# Side-chain recognition between a nanobody and DicA

The starting design is a 126-residue nanobody directed at DicA, a bacterial transcriptional repressor. All structures and outcomes here are computed predictions, and none has been tested at the bench.

Target sequence: MAGTNSDQKSIANRLKSAREQAGLSQGQVAKLVGMHRPTISEIEAGRRSVKAQEVSTFSELYEVSEDWLLSGMEHLTTTIELAARELKGLTPDDLNTVLNTIRRLRTCREADNE

Starting nanobody: DVQLVESGGGLVQAGGSLRLSCAASGFTFSKRNMYWGRQAPGKGREWVSGILRSGGTTAYASSVKGRFTISRDNAKNTLYLQMNNLKPEDTALYYCVKLKGGGVPNPSSTEPYQYWGQGTQVTVSS

Residues are numbered sequentially along each chain, without an antibody numbering scheme. In CDR1, R32 forms a salt bridge with target E63, while N33 hydrogen-bonds to the backbone of target E60 and L61 and, through its own backbone, to E63. In CDR2, R53 rests against target E60, and T57 and A59 against target L32. CDR3 places L99 on target A22 and E63, V104 and P105 on target W68, and Y113 on target Q21.

Each design mutates the parent sequence, meaning the best one so far, and is compared with it. All mutations are in the nanobody.

## 1. G50D and S109G

G50D with S109G is predicted to be harmful, and the parent stays. G50 in CDR2 originally grazes target L32, as S109 in CDR3 does target Q21. The mutant has no reliable pose, so its contacts cannot be read. A carboxylate beside a leucine is a plausible liability, as is a more flexible loop.

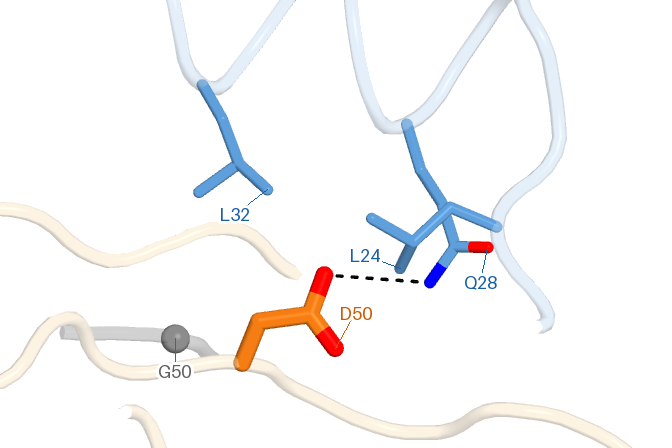
G50D is shown near target L24, Q28 and L32, with the old side chain in gray, the new one in orange and target residues in blue. The close-ups each come from a single predicted structure, whose polar contacts are dashed; only those that persist from model to model count as bonds in the text.

## 2. P112S and Y113L

P112S with Y113L comes out ahead in the prediction and becomes the parent. Position 112 still only brushes target Q21. L113 keeps the tyrosine's packing on Q21 and adds a hydrogen bond between their backbones. Nanobody P105 gains contact with target S17, and Q114 with target A22, although R53 loses its packing on target E60. Together, the mutations may let this stretch of CDR3 settle closer to the helix.

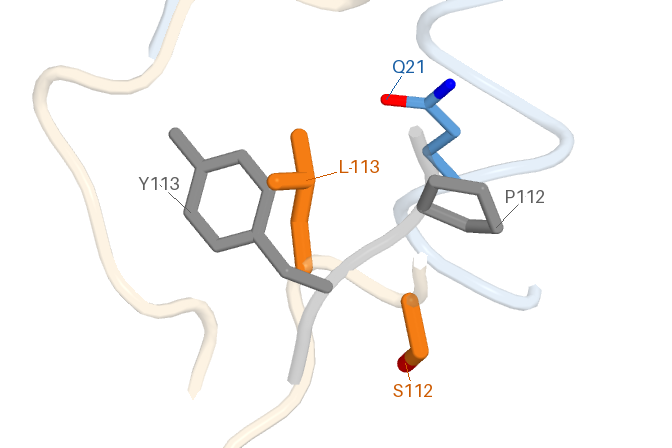
Y113L and P112S are shown beside target Q21, with the old binder laid onto the new pose.

## 3. L52Y and S112T

The combination of L52Y and S112T is a predicted loss and is dropped. In CDR2, L52 only skims target L32 and L61, whereas tyrosine packs against both, reaches target E60 and hydrogen-bonds to the L32 backbone. T112 remains marginal at target Q21, and nanobody S62 gains a hydrogen bond to target K31. These richer contacts do not explain the loss.

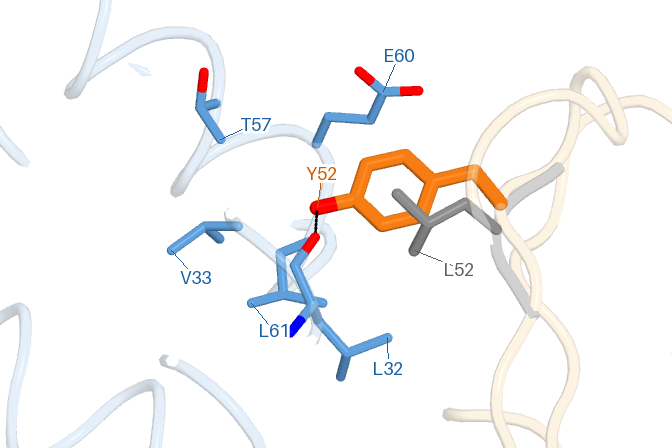
L52Y is shown among target L32, V33, T57, E60 and L61.

## 4. T57N and L99E

T57N with L99E is predicted to weaken binding greatly, and neither is kept. N57 exchanges packing on target L32 for a hydrogen bond to its backbone. L99 lies against target A22, Y62 and E63; glutamate loses Y62 and brings a negative charge close to E63, where repulsion is likely. The salt bridge from R53 to target E60 and the backbone bond from L113 to target Q21 also disappear.

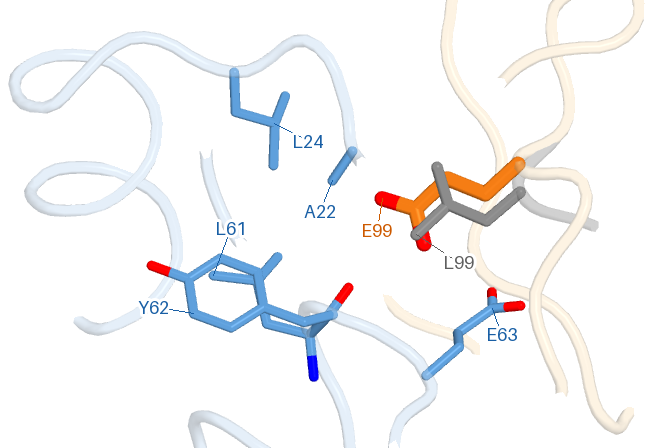
L99E is shown with target A22, L24, L61, Y62 and E63.

## 5. L52F and L99I

With L52F and L99I, the nanobody is far less likely to bind, by the model, so the parent stands. F52 makes fuller contact with target L32, E60 and L61. I99 holds target A22 but loses Y62 and E63, and L113 loses its backbone bond to target Q21. Isoleucine is as hydrophobic as leucine but branches nearer the backbone, which suggests that shape matters here.

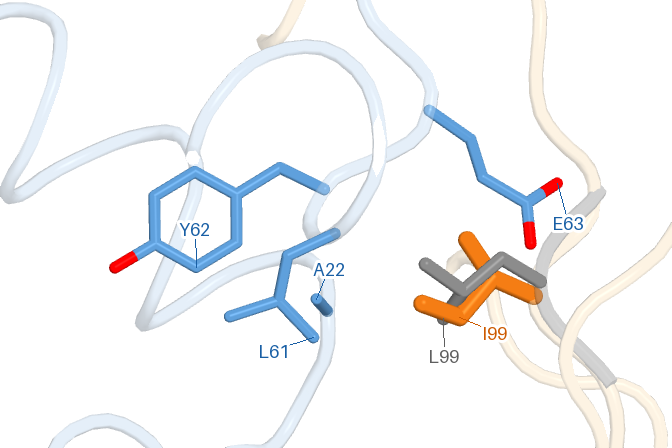
L99I is shown with target A22, L61, Y62 and E63.

## 6. R53Y and P105K

R53Y with P105K is a predicted gain, and both are carried forward. In CDR2, Y53 rests on target E60 in place of the arginine's salt bridge. In CDR3, P105 covers target S17, A18, V64 and W68, whereas lysine only just reaches W68. The local contacts do not account for the gain. The pose shifts, so the benefit may lie in how the whole nanobody sits.

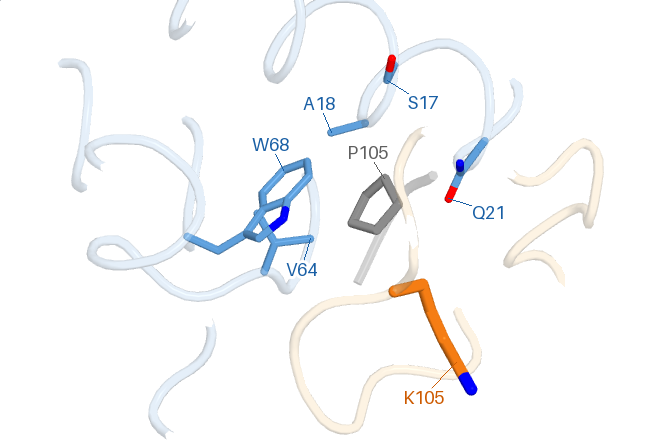
P105K is shown near target S17, A18, Q21, V64 and W68.

## 7. L52F and S112Y

L52F with S112Y falls far behind in the prediction and is set aside. In the parent, L52 now sits against target L32, and S112 lies at the fringe of target Q21. Both mutations introduce aromatic rings that may be hard to accommodate, but the model finds no dependable pose in which to check this.

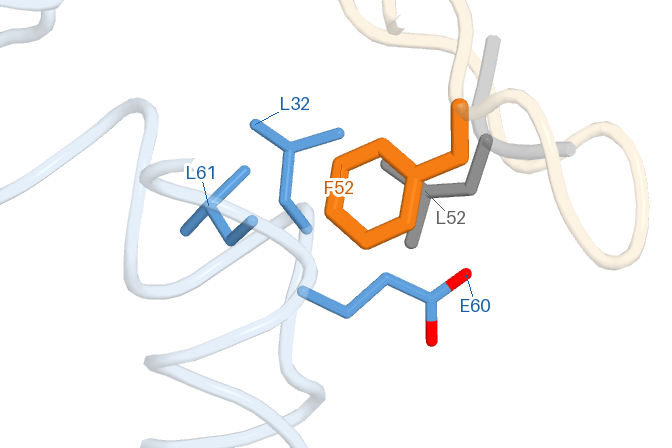
L52F is shown near target L32, E60 and L61.

## 8. T57N and G101S

T57N with G101S is predicted to be helpful and gives the new parent. T57 makes only glancing contact with target L32, while the asparagine amide hydrogen-bonds to its backbone. G101 in CDR3 brushes target E63, and serine has no persistent target contact. The new bond is a plausible source of the gain, though serine could also steady the loop. The loss in design 4 now looks more attributable to L99E.

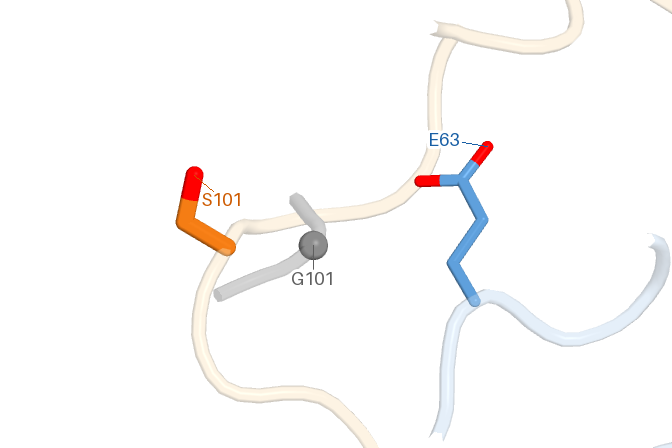
G101S is shown near target E63.

## 9. I51L and L113M

The prediction puts I51L with L113M behind the parent, which is retained. I51 in CDR2 has a faint contact with target L32 that leucine does not sustain. M113 preserves both the packing and the backbone bond at target Q21. So little changes that the contacts leave the loss unexplained.

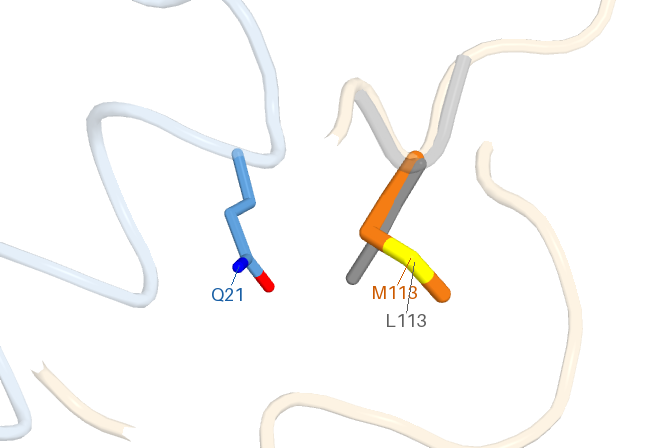
L113M is shown beside target Q21.

## 10. S109R and L113F

S109R with L113F is a large predicted loss and is discarded. The parent's S109 hydrogen-bonds to target Q21, but arginine finds no stable partner. F113 still lies against Q21 yet lacks the backbone bond, as the original tyrosine did. The pose shifts, and packing is lost between R32 and target E63 and between Q114 and target A22. The surface around Q21 seems to suit more compact side chains.

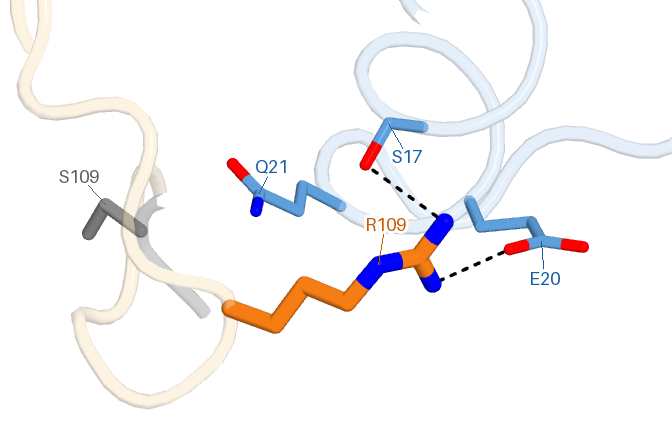
S109R is shown near target S17, E20 and Q21, with the old binder laid onto the new pose.

## 11. S54N and L99N

S54N and L99N together are predicted to be very harmful, and the parent is unchanged. Position 54 in CDR2 gives up a slight contact with target E60. N99 retains target A22 but loses Y62 and E63, suggesting that a polar amide is a poor substitute for leucine's hydrocarbon surface. The nanobody shifts, and its framework W47 comes away from target L24, as does Q114 from target A22.

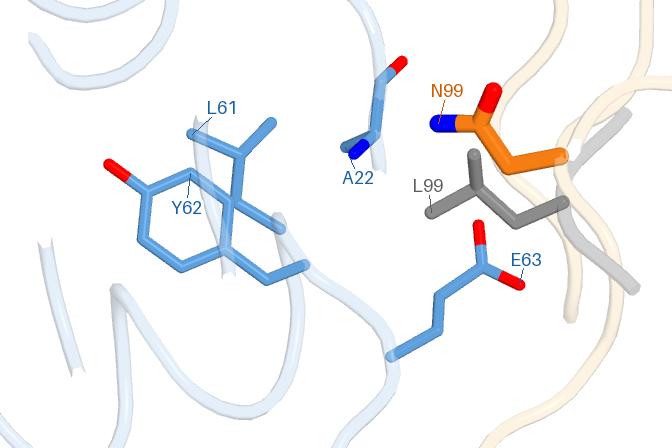
L99N is shown with target A22, L61, Y62 and E63.

## 12. L99I and Q114H

L99I with Q114H comes out far behind in the prediction and is not adopted. H114 reproduces glutamine's packing and hydrogen bond at target A22. I99 again loses target Y62 and E63. R32 packing and the N33 backbone bond at target E63 also go, along with the L113 backbone bond to target Q21. The resemblance to design 5 points to L99I, though it is never tested alone.

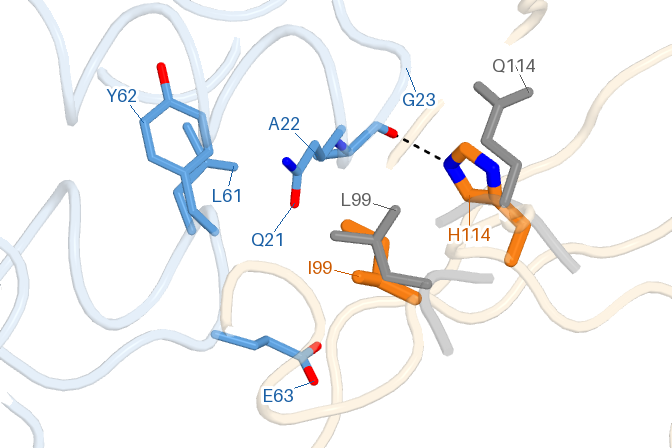
L99I and Q114H are shown with target Q21, A22, G23, L61, Y62 and E63.

## 13. G50A and N57S

G50A with N57S is predicted to weaken binding, so the parent remains. Alanine's methyl group adds packing on target L32, but W47 loses contact with target L24. S57 only grazes L32 and makes no bond to its backbone. Serine may be too short to replace asparagine, and even a methyl at position 50 may displace the neighboring framework.

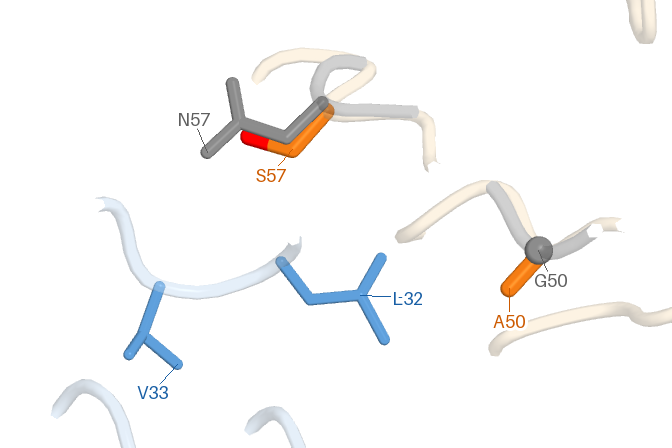
N57S and G50A are shown beside target L32 and V33.

## 14. G50P and L52H

A nanobody carrying G50P and L52H is much less likely to bind, by the model, and is not pursued. Both parent residues adjoin target L32, and the mutant cannot be placed with confidence. Proline may distort the strand leading into CDR2, while histidine puts a polar ring where two leucines meet.

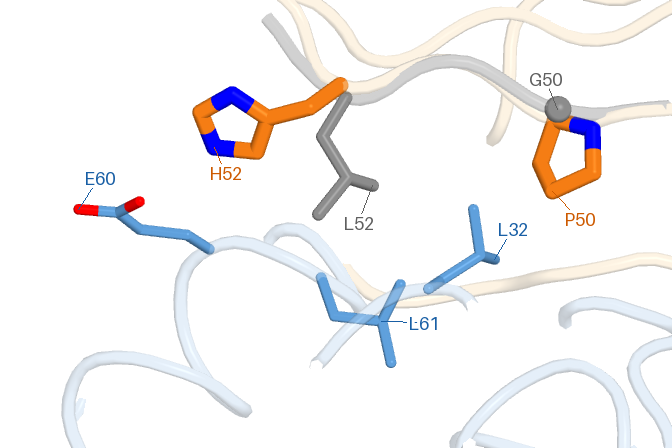
L52H and G50P are shown near target L32, E60 and L61, with the variant laid onto the earlier design's pose.

## 15. N33M and V104N

N33M with V104N brings a large predicted loss, leaving the parent in place. No trustworthy pose emerges, but the parent suggests why. Methionine cannot reproduce the side-chain hydrogen bonds from N33 to the backbone of target E60 and L61. V104 nestles among target A18, Q21, V64 and W68, a mostly nonpolar patch that offers an asparagine little.

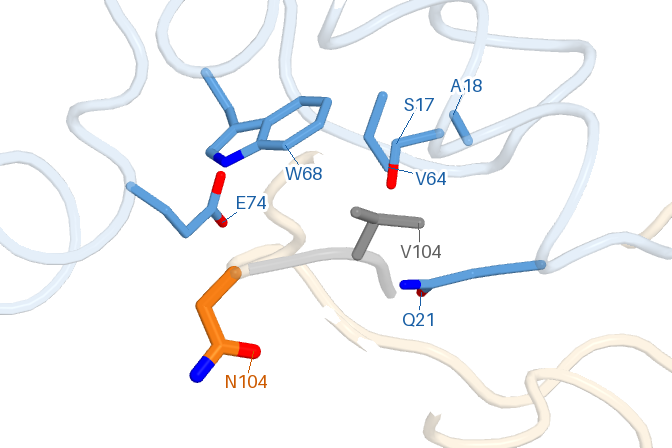
V104N is shown near target S17, A18, Q21, V64, W68 and E74, with the variant laid onto the earlier design's pose.

## 16. V104I and E111W

V104I with E111W is predicted to be strongly harmful, and neither is retained. Isoleucine adds one carbon to the valine seated against target V64 and W68. Tryptophan replaces a CDR3 glutamate that scarcely meets target Q21. Either the valine's site is tight or the large ring disturbs the loop; with the pose uncertain, the cause stays open.

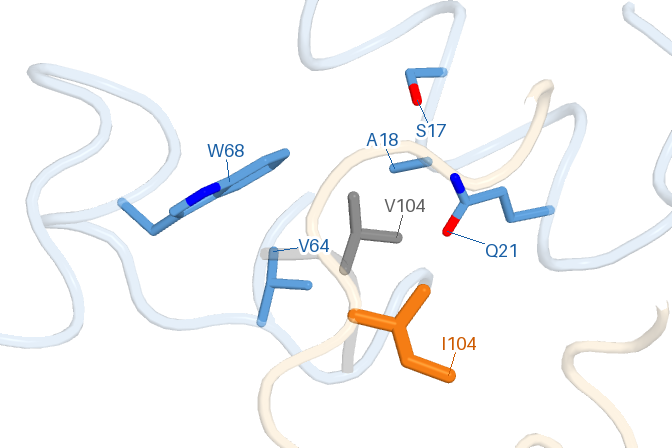
V104I is shown near target S17, A18, Q21, V64 and W68, with the variant laid onto the earlier design's pose.

## 17. L52V and S109V

L52V with S109V trails the parent by a wide margin in the prediction and is dropped. V52 still meets target L32, but V109 has no hydroxyl to bond with target Q21. N57 gains packing on L32, and K105 a backbone bond to target W68. Meanwhile, N33 loses its bonds to target L61 and E63, and R32 its packing on E63. The new contacts apparently cannot offset these losses.

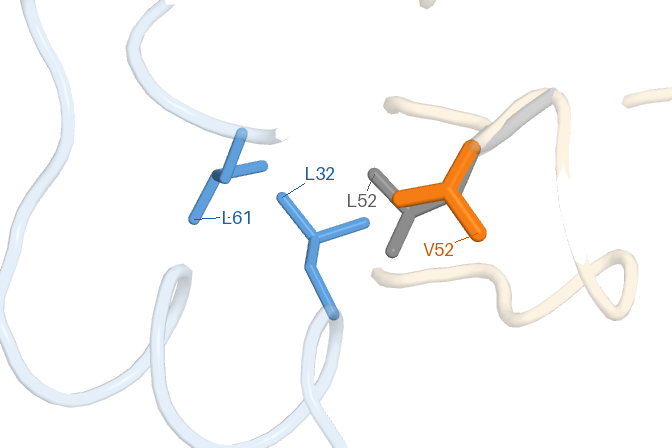
L52V is shown beside target L32 and L61, with the old binder laid onto the new pose.

## 18. R32L and G50T

R32L with G50T is predicted to weaken binding sharply, and the parent is kept. Leucine still lies against target E63 but cannot form the arginine's salt bridge. T50 packs on target L32, while W47 loses target L24, just as in the design with alanine at position 50. L99 also loses target Y62. Both the missing charge and the added bulk may contribute.

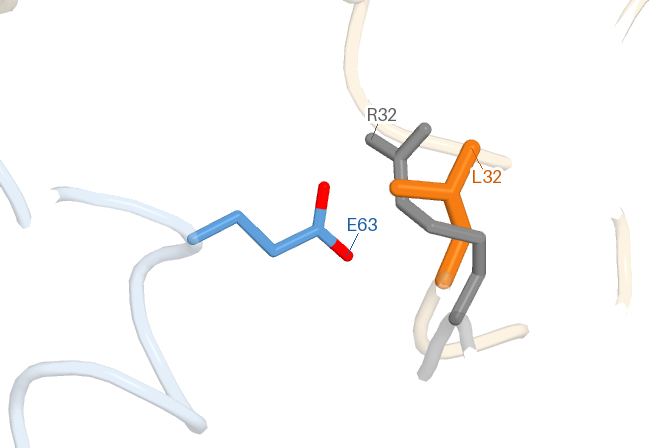
R32L is shown beside target E63.

## 19. L52I and K105W

The pairing of L52I and K105W is a large predicted loss and is not carried forward. I52 maintains contact with target L32. W105 spreads over target A18, Q21, V64, W68 and M73, far beyond the lysine's light touch. Yet R32 packing and the N33 backbone bond at target E63 vanish, so the extra surface may come at the expense of CDR1's fit.

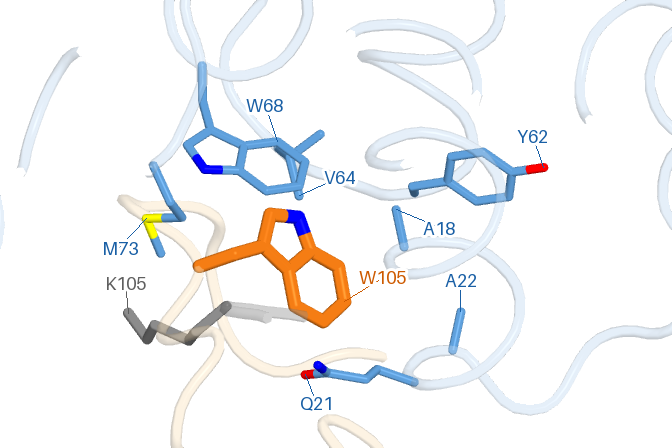
K105W is shown with target A18, Q21, A22, Y62, V64, W68 and M73.

## The resulting nanobody

Design 8 is the best overall, carrying R53Y, T57N, G101S, P105K, P112S and Y113L. It comes out far ahead of the starting design in the prediction, with moderate confidence in the modelled interface.

Final sequence: DVQLVESGGGLVQAGGSLRLSCAASGFTFSKRNMYWGRQAPGKGREWVSGILYSGGNTAYASSVKGRFTISRDNAKNTLYLQMNNLKPEDTALYYCVKLKSGGVKNPSSTESLQYWGQGTQVTVSS

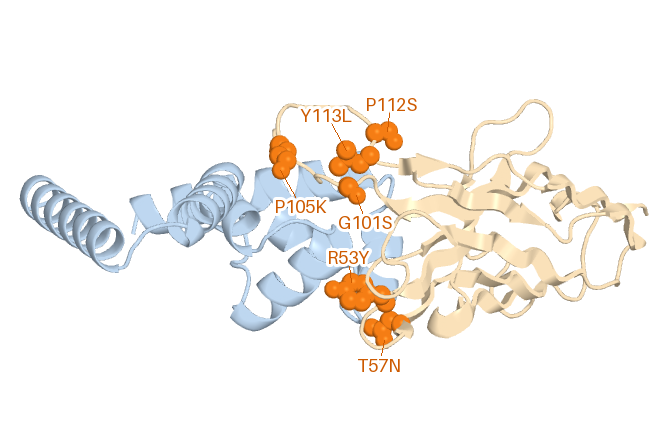
The final complex is shown with the target in pale blue, the binder in pale orange and the side chains that differ from the start as orange spheres.

## What DicA asks of a binder

Because the mutations come in pairs, preferences at single positions are inferences. Around target E60 to E63, the predictions favor a positive R32 opposite E63, an N33 amide that bonds to the target backbone, and leucine at 99, bridging target A22, Y62 and E63. Every replacement tried at 99 loses Y62.

At target L32, they favor leucine at 52, asparagine at 57 to reach the backbone, and glycine at 50, with W47 resting on target L24 and Q28 nearby. Around target Q21 and A22, they favor a small hydroxyl at 109, leucine at 113 with its backbone bond, and Q114 bonded to the A22 backbone. A compact, nonpolar V104 suits the patch at target V64 and W68.

The predictions argue against negative charge beside target E63, any side chain tried at 50, and aromatic rings at 52 or 113. They also argue against pursuing contact area for its own sake: designs with broader packing at 52 or 105 fall behind, and many of the largest predicted losses involve weakened contacts at target E63 or Q21.